# Design review: a minibinder against Yersinia enterocolitica hemolysin

The starting design was a 63-residue minibinder that laid three strands against hemolysin from Yersinia enterocolitica. The target sequence may represent a single domain of that protein.

Target: MIIINENKKRRLPTLSIAIMLSVCGISVSHAENIVADGAAPAGQQADIKIEPNISLSVLCSSIMNCGETTTINIQSADKNGLSHNKYTKFDIPHFQDVVILNNILSNEDNGNPNLVNSAAKIILNEVRSPQASLLNGSVALSGQNAHVIIANPSGIDCNGCSFTNMSHLTLTTGVPSFSLNNKLLNFRVIEGEISINRGVKDNSGLNHRMRGGILPILIYFLSQ

Starting binder: DNEIAIHAFPLGGGKIMILIRVLFDPDTDPEDIKETAEALKEIAAKMPDNVDVPINILVAEED

Modelled complex:
Amino acid sequence: MIIINENKKRRLPTLSIAIMLSVCGISVSHAENIVADGAAPAGQQADIKIEPNISLSVLCSSIMNCGETTTINIQSADKNGLSHNKYTKFDIPHFQDVVILNNILSNEDNGNPNLVNSAAKIILNEVRSPQASLLNGSVALSGQNAHVIIANPSGIDCNGCSFTNMSHLTLTTGVPSFSLNNKLLNFRVIEGEISINRGVKDNSGLNHRMRGGILPILIYFLSQ
Amino acid sequence: DNEIAIHAFPLGGGKIMILIRVLFDPDTDPEDIKETAEALKEIAAKMPDNVDVPINILVAEED
Repeated sequence: MIIINENKKRRLPTLSIAIMLSVCGISVSHAENIVADGAAPAGQQADIKIEPNISLSVLCSSIMNCGETTTINIQSADKNGLSHNKYTKFDIPHFQDVVILNNILSNEDNGNPNLVNSAAKIILNEVRSPQASLLNGSVALSGQNAHVIIANPSGIDCNGCSFTNMSHLTLTTGVPSFSLNNKLLNFRVIEGEISINRGVKDNSGLNHRMRGGILPILIYFLSQ
Repeated sequence: DNEIAIHAFPLGGGKIMILIRVLFDPDTDPEDIKETAEALKEIAAKMPDNVDVPINILVAEED
């Protein structure tokens, strides 16, 4: 089901919609692409809302791909404005897939229930995975602007990724370091690789056209 | 194959984003890419003030 599609492409009868939702609830399985770190403190376990793909060939075509939409209701911002979200997997495997970081206050329409007092200034997505994060789709920010960070010590591999509605983005293979007051200080880089292999025209202000190859580890640029 | 992805989501404050992503095959005529981009920009320009329509255009790499 394409819930985000503003042009109302859904033409199913009401009964068919009910059946499809029931089947998705029962048979949704699950190459889960974004997985919270269940071993993290509860207030740092990523709060993930996944919209199941609808297998409705009559509603989806090669022109209007029915991608997966994943909404991250980012965890509460601390006194420093940091929302710290932990994952064991963070992949966006297909061009048509979108991850939405929801930084809308809980009292607004479509608000994130975790954001009662203030929106985040920094959204840290810390990935602890034996595999690099595959970013082939989009990451978008809803709500107040923030510095978005995706950190995976195992690496980050972008093949046609884009980033929308954010003024600052950090992709890093570093492990975050914090002060005694829980202020994010820097990232300690040990290993890992950041690759950007596909050209992207910059319509969001954060991306530029890039052609294949393996790029140097970004954290040395950002942490030095 | 050319691909188009369209996603709509709230920005807060009653504002909506419609993200349009287009992936062209590597051998696509650059003039067709330009015409598509201009057509999408014209559509975006006609949207109400509370709708933001970012357009991401990508060209696939040759194998």

All structures and outcomes here were computed, and none was verified by measurement.

On the binder's first strand, Phe9 rested against target Ile100 and Ala140, while the backbones of Pro10 and Leu11 hydrogen-bonded to target Ser142 and Gly143. On the second, Arg21 bonded to target Ser138, Ser162 and the backbones of Phe95 and Gly160. On the third, Pro54, Asn56 and Leu58 met target Thr164, Ser162 and Phe95, respectively.

Each step made swaps in the incumbent, the best binder up to that point, and was judged against it.

## 1. Phe9Leu/Val59Phe

The predicted effect of Phe9Leu/Val59Phe on binding was unfavorable. Binder Leu9 still reached target Ile100 but lost Ala140, suggesting that the ring had covered this nonpolar patch better. The binder shifted, and its third strand gained a hydrogen bond from the Phe59 backbone to target Arg198, but the starting design stayed ahead.

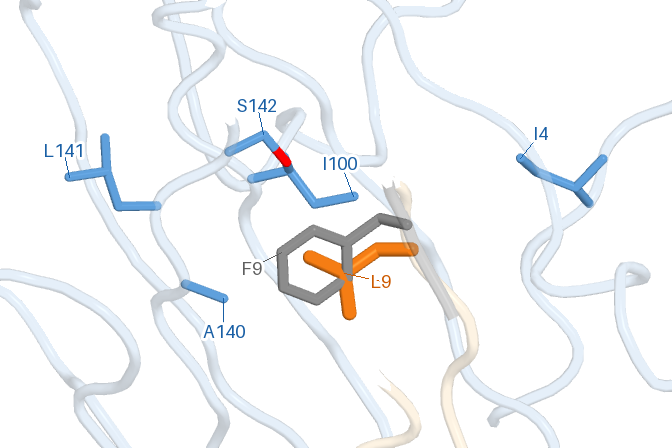
Phe9Leu beside target Ile100 and Ala140, with the old side chain gray, the new one orange and target residues blue. These views use one predicted model apiece and draw its polar contacts as dashes; a bond that most other predictions lack is treated as absent in the text.

## 2. Ala5Ile/Leu11Tyr

Ala5Ile/Leu11Tyr was expected to weaken the complex. On the first strand, Ala5 had touched target Phe95 and Gln96, and Leu11 had bonded backbone to backbone with target Gly143. The bulkier variant could not be placed reliably, so its contacts offered no explanation.

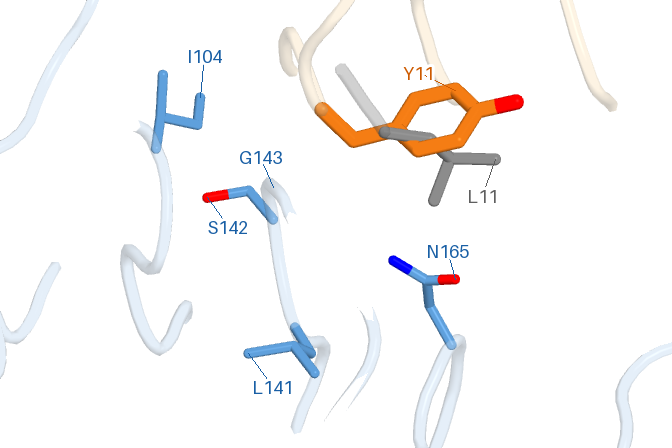
Leu11Tyr near target Ser142, Gly143 and Asn165.

## 3. Met17Tyr/Pro54Ala

Met17Tyr/Pro54Ala weakened predicted binding. On the second strand, Tyr17 kept methionine's contact with target Thr164 but lost Asn165. Binder Ala54 left target Thr164 and only grazed Leu222 as the pose moved. Thinner packing here may have been the cost, though neither swap was tested alone.

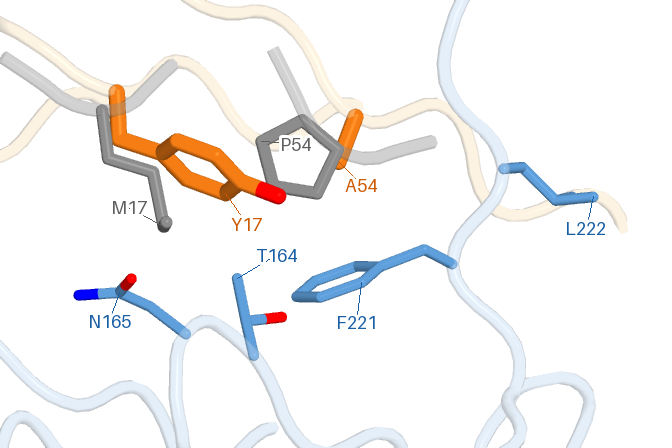
Met17Tyr/Pro54Ala with target Thr164, Asn165 and Leu222.

## 4. Asn56Asp/Leu58Gln

The computed effect of Asn56Asp/Leu58Gln on binding was favorable, and both swaps were carried forward. Binder Leu58 had lain against target Phe95, Gly160 and Val200; Gln58 instead hydrogen-bonded to target Arg198 and the Gly160 backbone. Binder Asp56 settled against target Lys201 and Asn203, while positions 56 and 21 both lost their bonds to target Ser162. Polar side chains plausibly suited this basic stretch of the target.

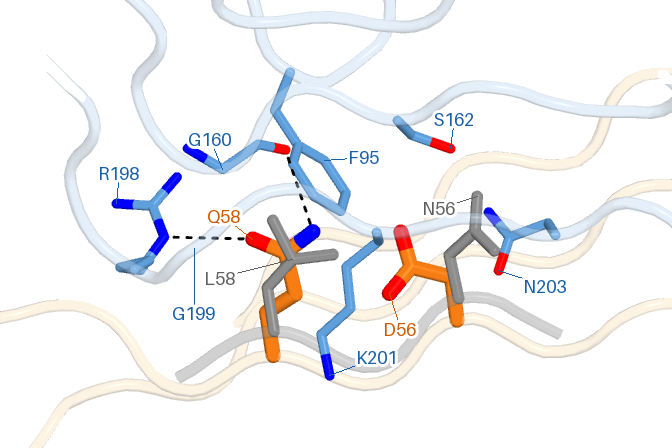
Asn56Asp/Leu58Gln among target Gly160, Arg198, Lys201 and Asn203.

## 5. Ala5Thr/Ile6Thr

Ala5Thr/Ile6Thr was expected to loosen the complex. Binder Thr6 touched target Met64 and bonded through its backbone to Asn53, where the incumbent's Ile6 had no lasting partner. However, binder Thr5 and Glu3 both lost target Phe95, and Glu3 lost its bond to target Gln96. Those losses may have outweighed the gains.

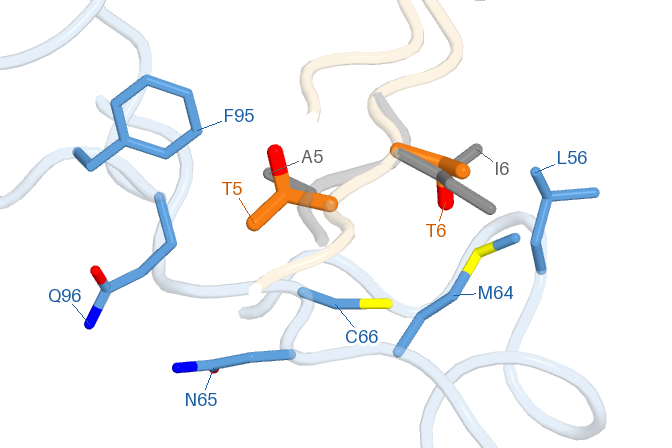
Ala5Thr/Ile6Thr near target Met64, Phe95 and Gln96, with the old binder overlaid on the new pose.

## 6. Arg21Glu/Asp56Pro

Arg21Glu/Asp56Pro greatly weakened modelled binding. Binder Glu21 bonded to target Ser138 and Ser162, but a carboxylate cannot replace arginine as a donor to the Phe95 and Gly160 backbones. Binder Pro56 lost target Lys201 and Asn203, and Gln58 lost its bond to target Arg198. Proline can also disturb a strand, so either swap could have contributed.

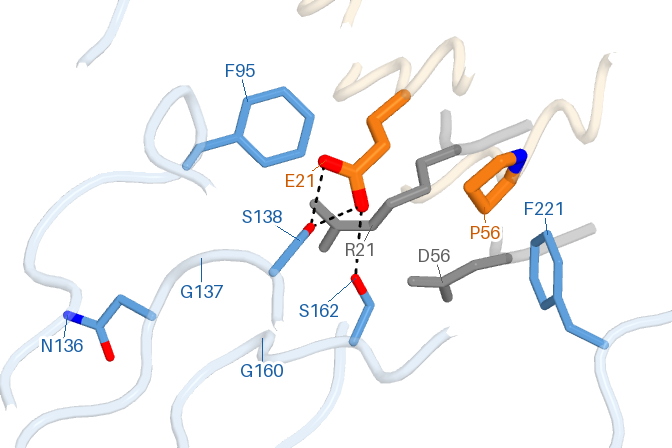
Arg21Glu/Asp56Pro with target Phe95, Ser138, Gly160 and Ser162.

## 7. Ala8Asn/Met17His

For Ala8Asn/Met17His, the binding prediction was unfavorable. Binder position 8, previously without a steady contact, merely brushed target Ile54 as asparagine. Binder His17 exchanged target Thr164 for Asn165, and Gln58 added packing against target Arg198. These modest changes did not clearly explain the decline.

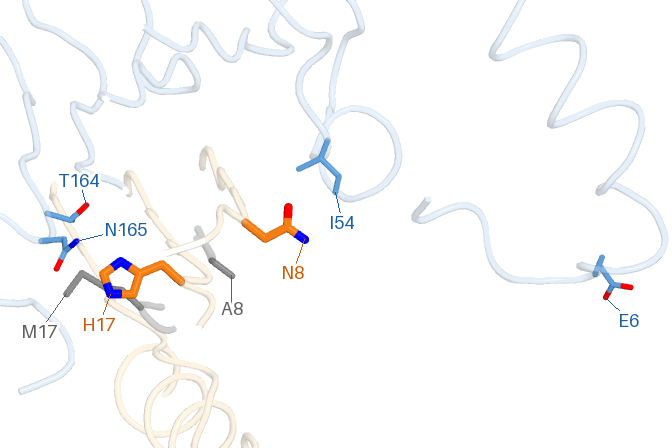
Ala8Asn/Met17His near target Ile54, Thr164 and Asn165.

## 8. Glu3Gln/Pro54Glu

Glu3Gln/Pro54Glu was expected to strengthen the complex, and this design became the incumbent. Binder Pro54 had been resting on target Asn203; Glu54 instead lay against Thr164 and hydrogen-bonded to it. Binder Gln3 retained only faint contact with target Phe95 and Gln96, and Asp56 left target Lys201. The new bond may have helped, but the paired swap and altered pose left the credit uncertain.

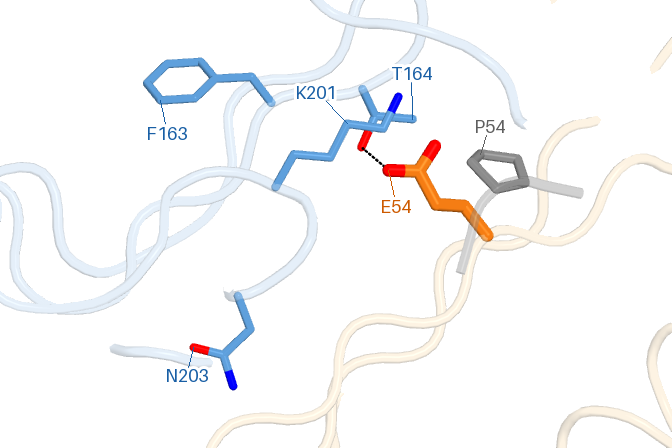
Pro54Glu beside target Thr164 and Asn203.

## 9. Ala8Gln/Arg21Gln

Ala8Gln/Arg21Gln sharply reduced predicted binding. Binder position 8 remained unengaged. Binder Gln21 kept its packing against target Phe95 and its bond to Ser138, but lost the bonds to the Phe95 and Gly160 backbones, probably for lack of arginine's reach and donor groups. Binder Glu54 also lost its bond to target Thr164.

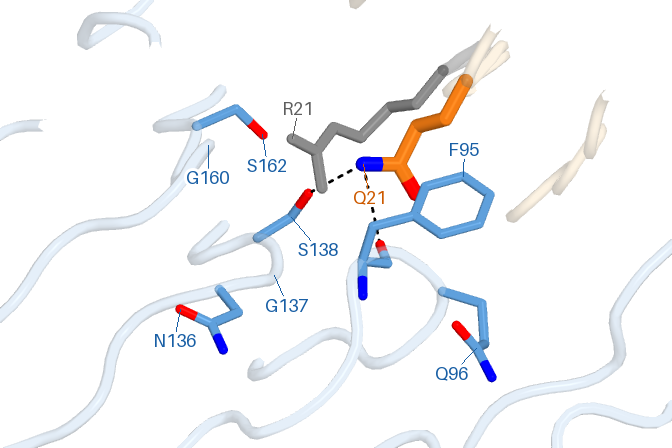
Arg21Gln among target Phe95, Ser138 and Gly160.

## 10. Ala5Leu/Arg21Glu

The computed effect of Ala5Leu/Arg21Glu on binding was strongly unfavorable. Binder Ala5 had sat against target Gln96, with Arg21 bonded to the neighboring backbone. No trustworthy pose emerged to show new contacts, although the result matched the earlier arginine replacements.

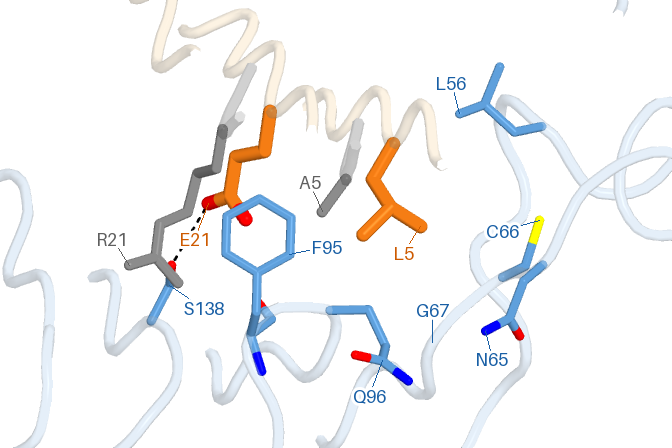
Ala5Leu/Arg21Glu with target Phe95, Gln96 and Ser138.

## 11. Ile18Val/Glu54Arg

Ile18Val/Glu54Arg was expected to weaken the complex. Neither side chain at binder position 18, on the second strand, engaged the target steadily. Binder Arg54 bonded to the backbone of target Phe163 but gave up Thr164. A positive charge may have been unwelcome near the target's basic loop.

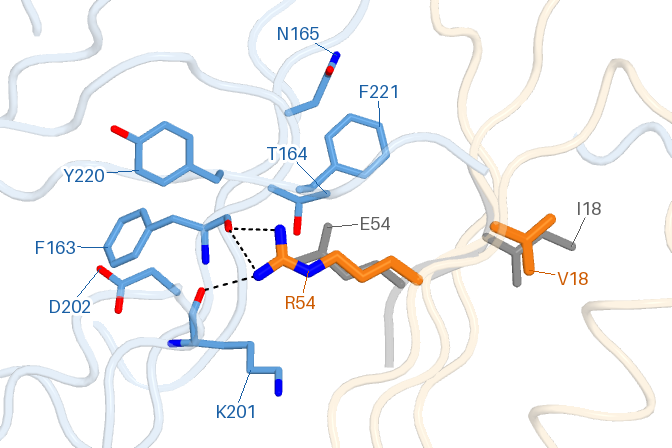
Ile18Val/Glu54Arg with target Phe163, Thr164 and Lys201.

## 12. Gly12Asn/Arg21Leu

Gly12Asn/Arg21Leu severely weakened modelled binding. Binder Leu21 still touched target Phe95, but its hydrocarbon side chain could make none of arginine's hydrogen bonds. At the end of the first strand, Asn12 pressed against target Gly143 and Gln144, where glycine had made little contact, while binder Leu11 lost its backbone bond to Gly143. Packing apparently could not replace the lost polar interactions.

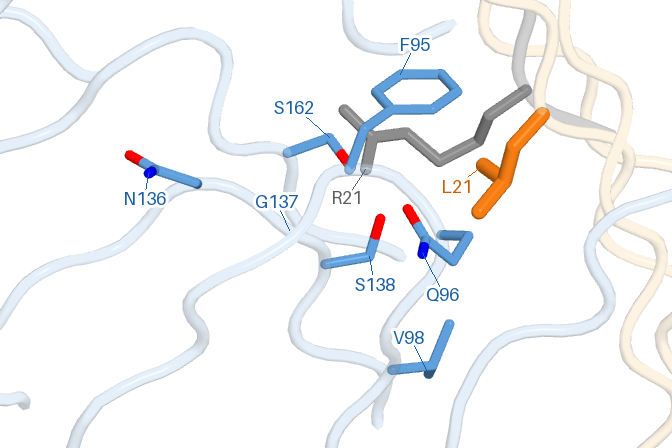
Arg21Leu beside target Phe95, Ser138 and Ser162.

## 13. Phe9His/Val22Arg

The predicted effect of Phe9His/Val22Arg on binding was adverse. Binder His9 kept target Ile100 and Ala140 but lost Thr164, and binder Glu54 lost its bond to that threonine. Binder position 22 only skimmed target Phe95 before and after. The smaller, more polar ring was probably a poorer match for the nonpolar patch.

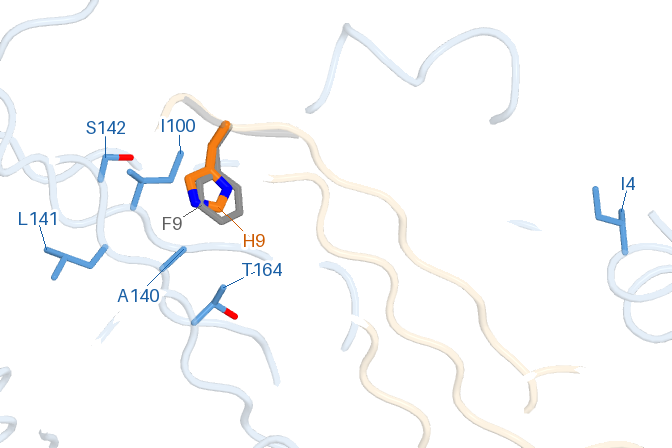
Phe9His near target Ile100, Ala140 and Thr164.

## 14. Ala5His/Leu23Trp

Ala5His/Leu23Trp was expected to make the complex less stable. Binder His5 added target Phe95 to its Gln96 contact, and Trp23, on the second strand, leaned on Phe95 as leucine had. The binder's Gly13 backbone gained a bond to target Glu108. The contacts did not account for the setback, though crowding was possible.

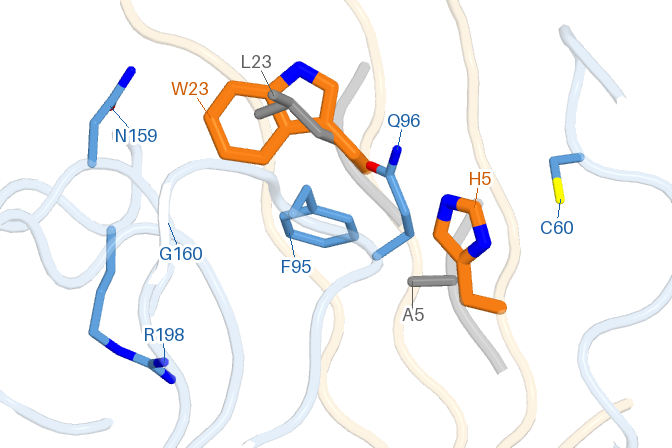
Ala5His/Leu23Trp around target Phe95, Gln96 and Arg198.

## 15. Ala8Leu/Leu23Phe

Ala8Leu/Leu23Phe lowered predicted affinity. Binder Leu8 reached target Ser55, and Phe23 added target Arg198 to its Phe95 contact. As the pose moved, however, binder Ile6 lost target Leu56 and binder Met17 lost target Thr164. The larger side chains may have gained local contact at the expense of overall fit.

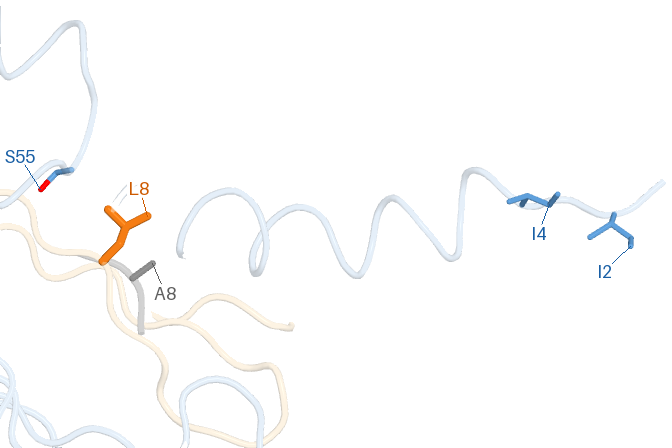
Ala8Leu near target Ile2, Ile4 and Ser55.

## 16. Ala8Pro/Glu54Ala

The modelled effect of Ala8Pro/Glu54Ala on binding was favorable, and both swaps were kept. Binder Pro8 only brushed target Asn53 and Ser55. Binder Ala54 gave up the bond to target Thr164 and grazed Asn207, so that bond was evidently dispensable. These contacts did not explain the gain; proline may have stiffened the first strand, or the smaller alanine may have let the binder reseat.

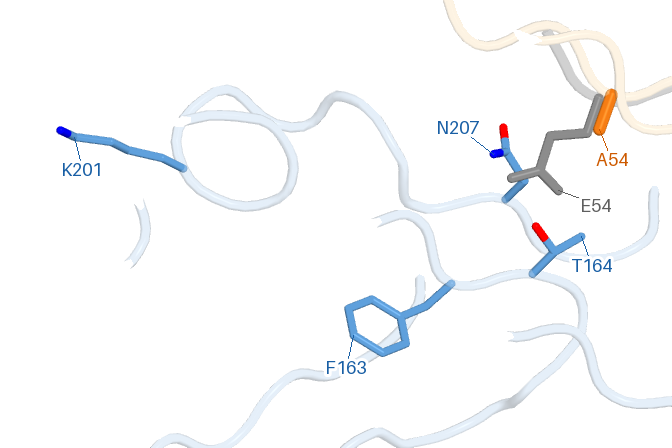
Glu54Ala with target Thr164 and Asn207.

## The best design

The design from step 16 was the best overall and was predicted to bind far better than the start. It carried Glu3Gln/Ala8Pro/Pro54Ala/Asn56Asp/Leu58Gln, and its interface was modelled with confidence.

Final binder: DNQIAIHPFPLGGGKIMILIRVLFDPDTDPEDIKETAEALKEIAAKMPDNVDVAIDIQVAEED

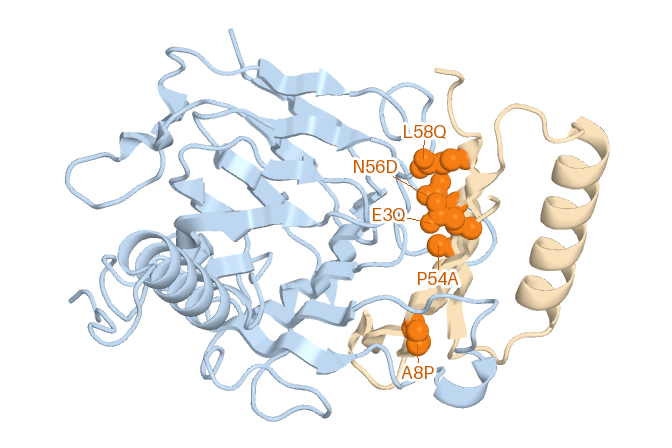
The final complex, with the target pale blue, the binder pale orange and side chains that differ from the start as orange spheres.

## What this target wants

The predictions most clearly favored arginine at binder position 21, bonding to target Ser138 and the backbones of Phe95 and Gly160. Every large decline involved its replacement, although always alongside another swap. They also favored Phe9 over target Ile100 and Ala140, with the binder backbone at positions 10 and 11 bonded to target Ser142 and Gly143.

Along the target's basic loop, the preference was for polar or acidic partners. In the final model, binder Gln58 bonded to target Arg198, Asp56 bonded to the target Gly205 backbone, and the unchanged Asp52 formed a salt bridge with target Arg209. Binder Lys15 sat near target Arg209 and Arg211, a possible repulsion that went untested. Position 54 depended on context: alanine lost alongside Tyr17 but won alongside Pro8 in a later incumbent.

Around target Phe95, the predictions favored keeping binder Ala5 small and Leu23 aliphatic. With the caveat that all swaps came in pairs, they argued against extra bulk at those positions, leucine or histidine at 9, rings at 17, arginine at 54 and, above all, giving up Arg21.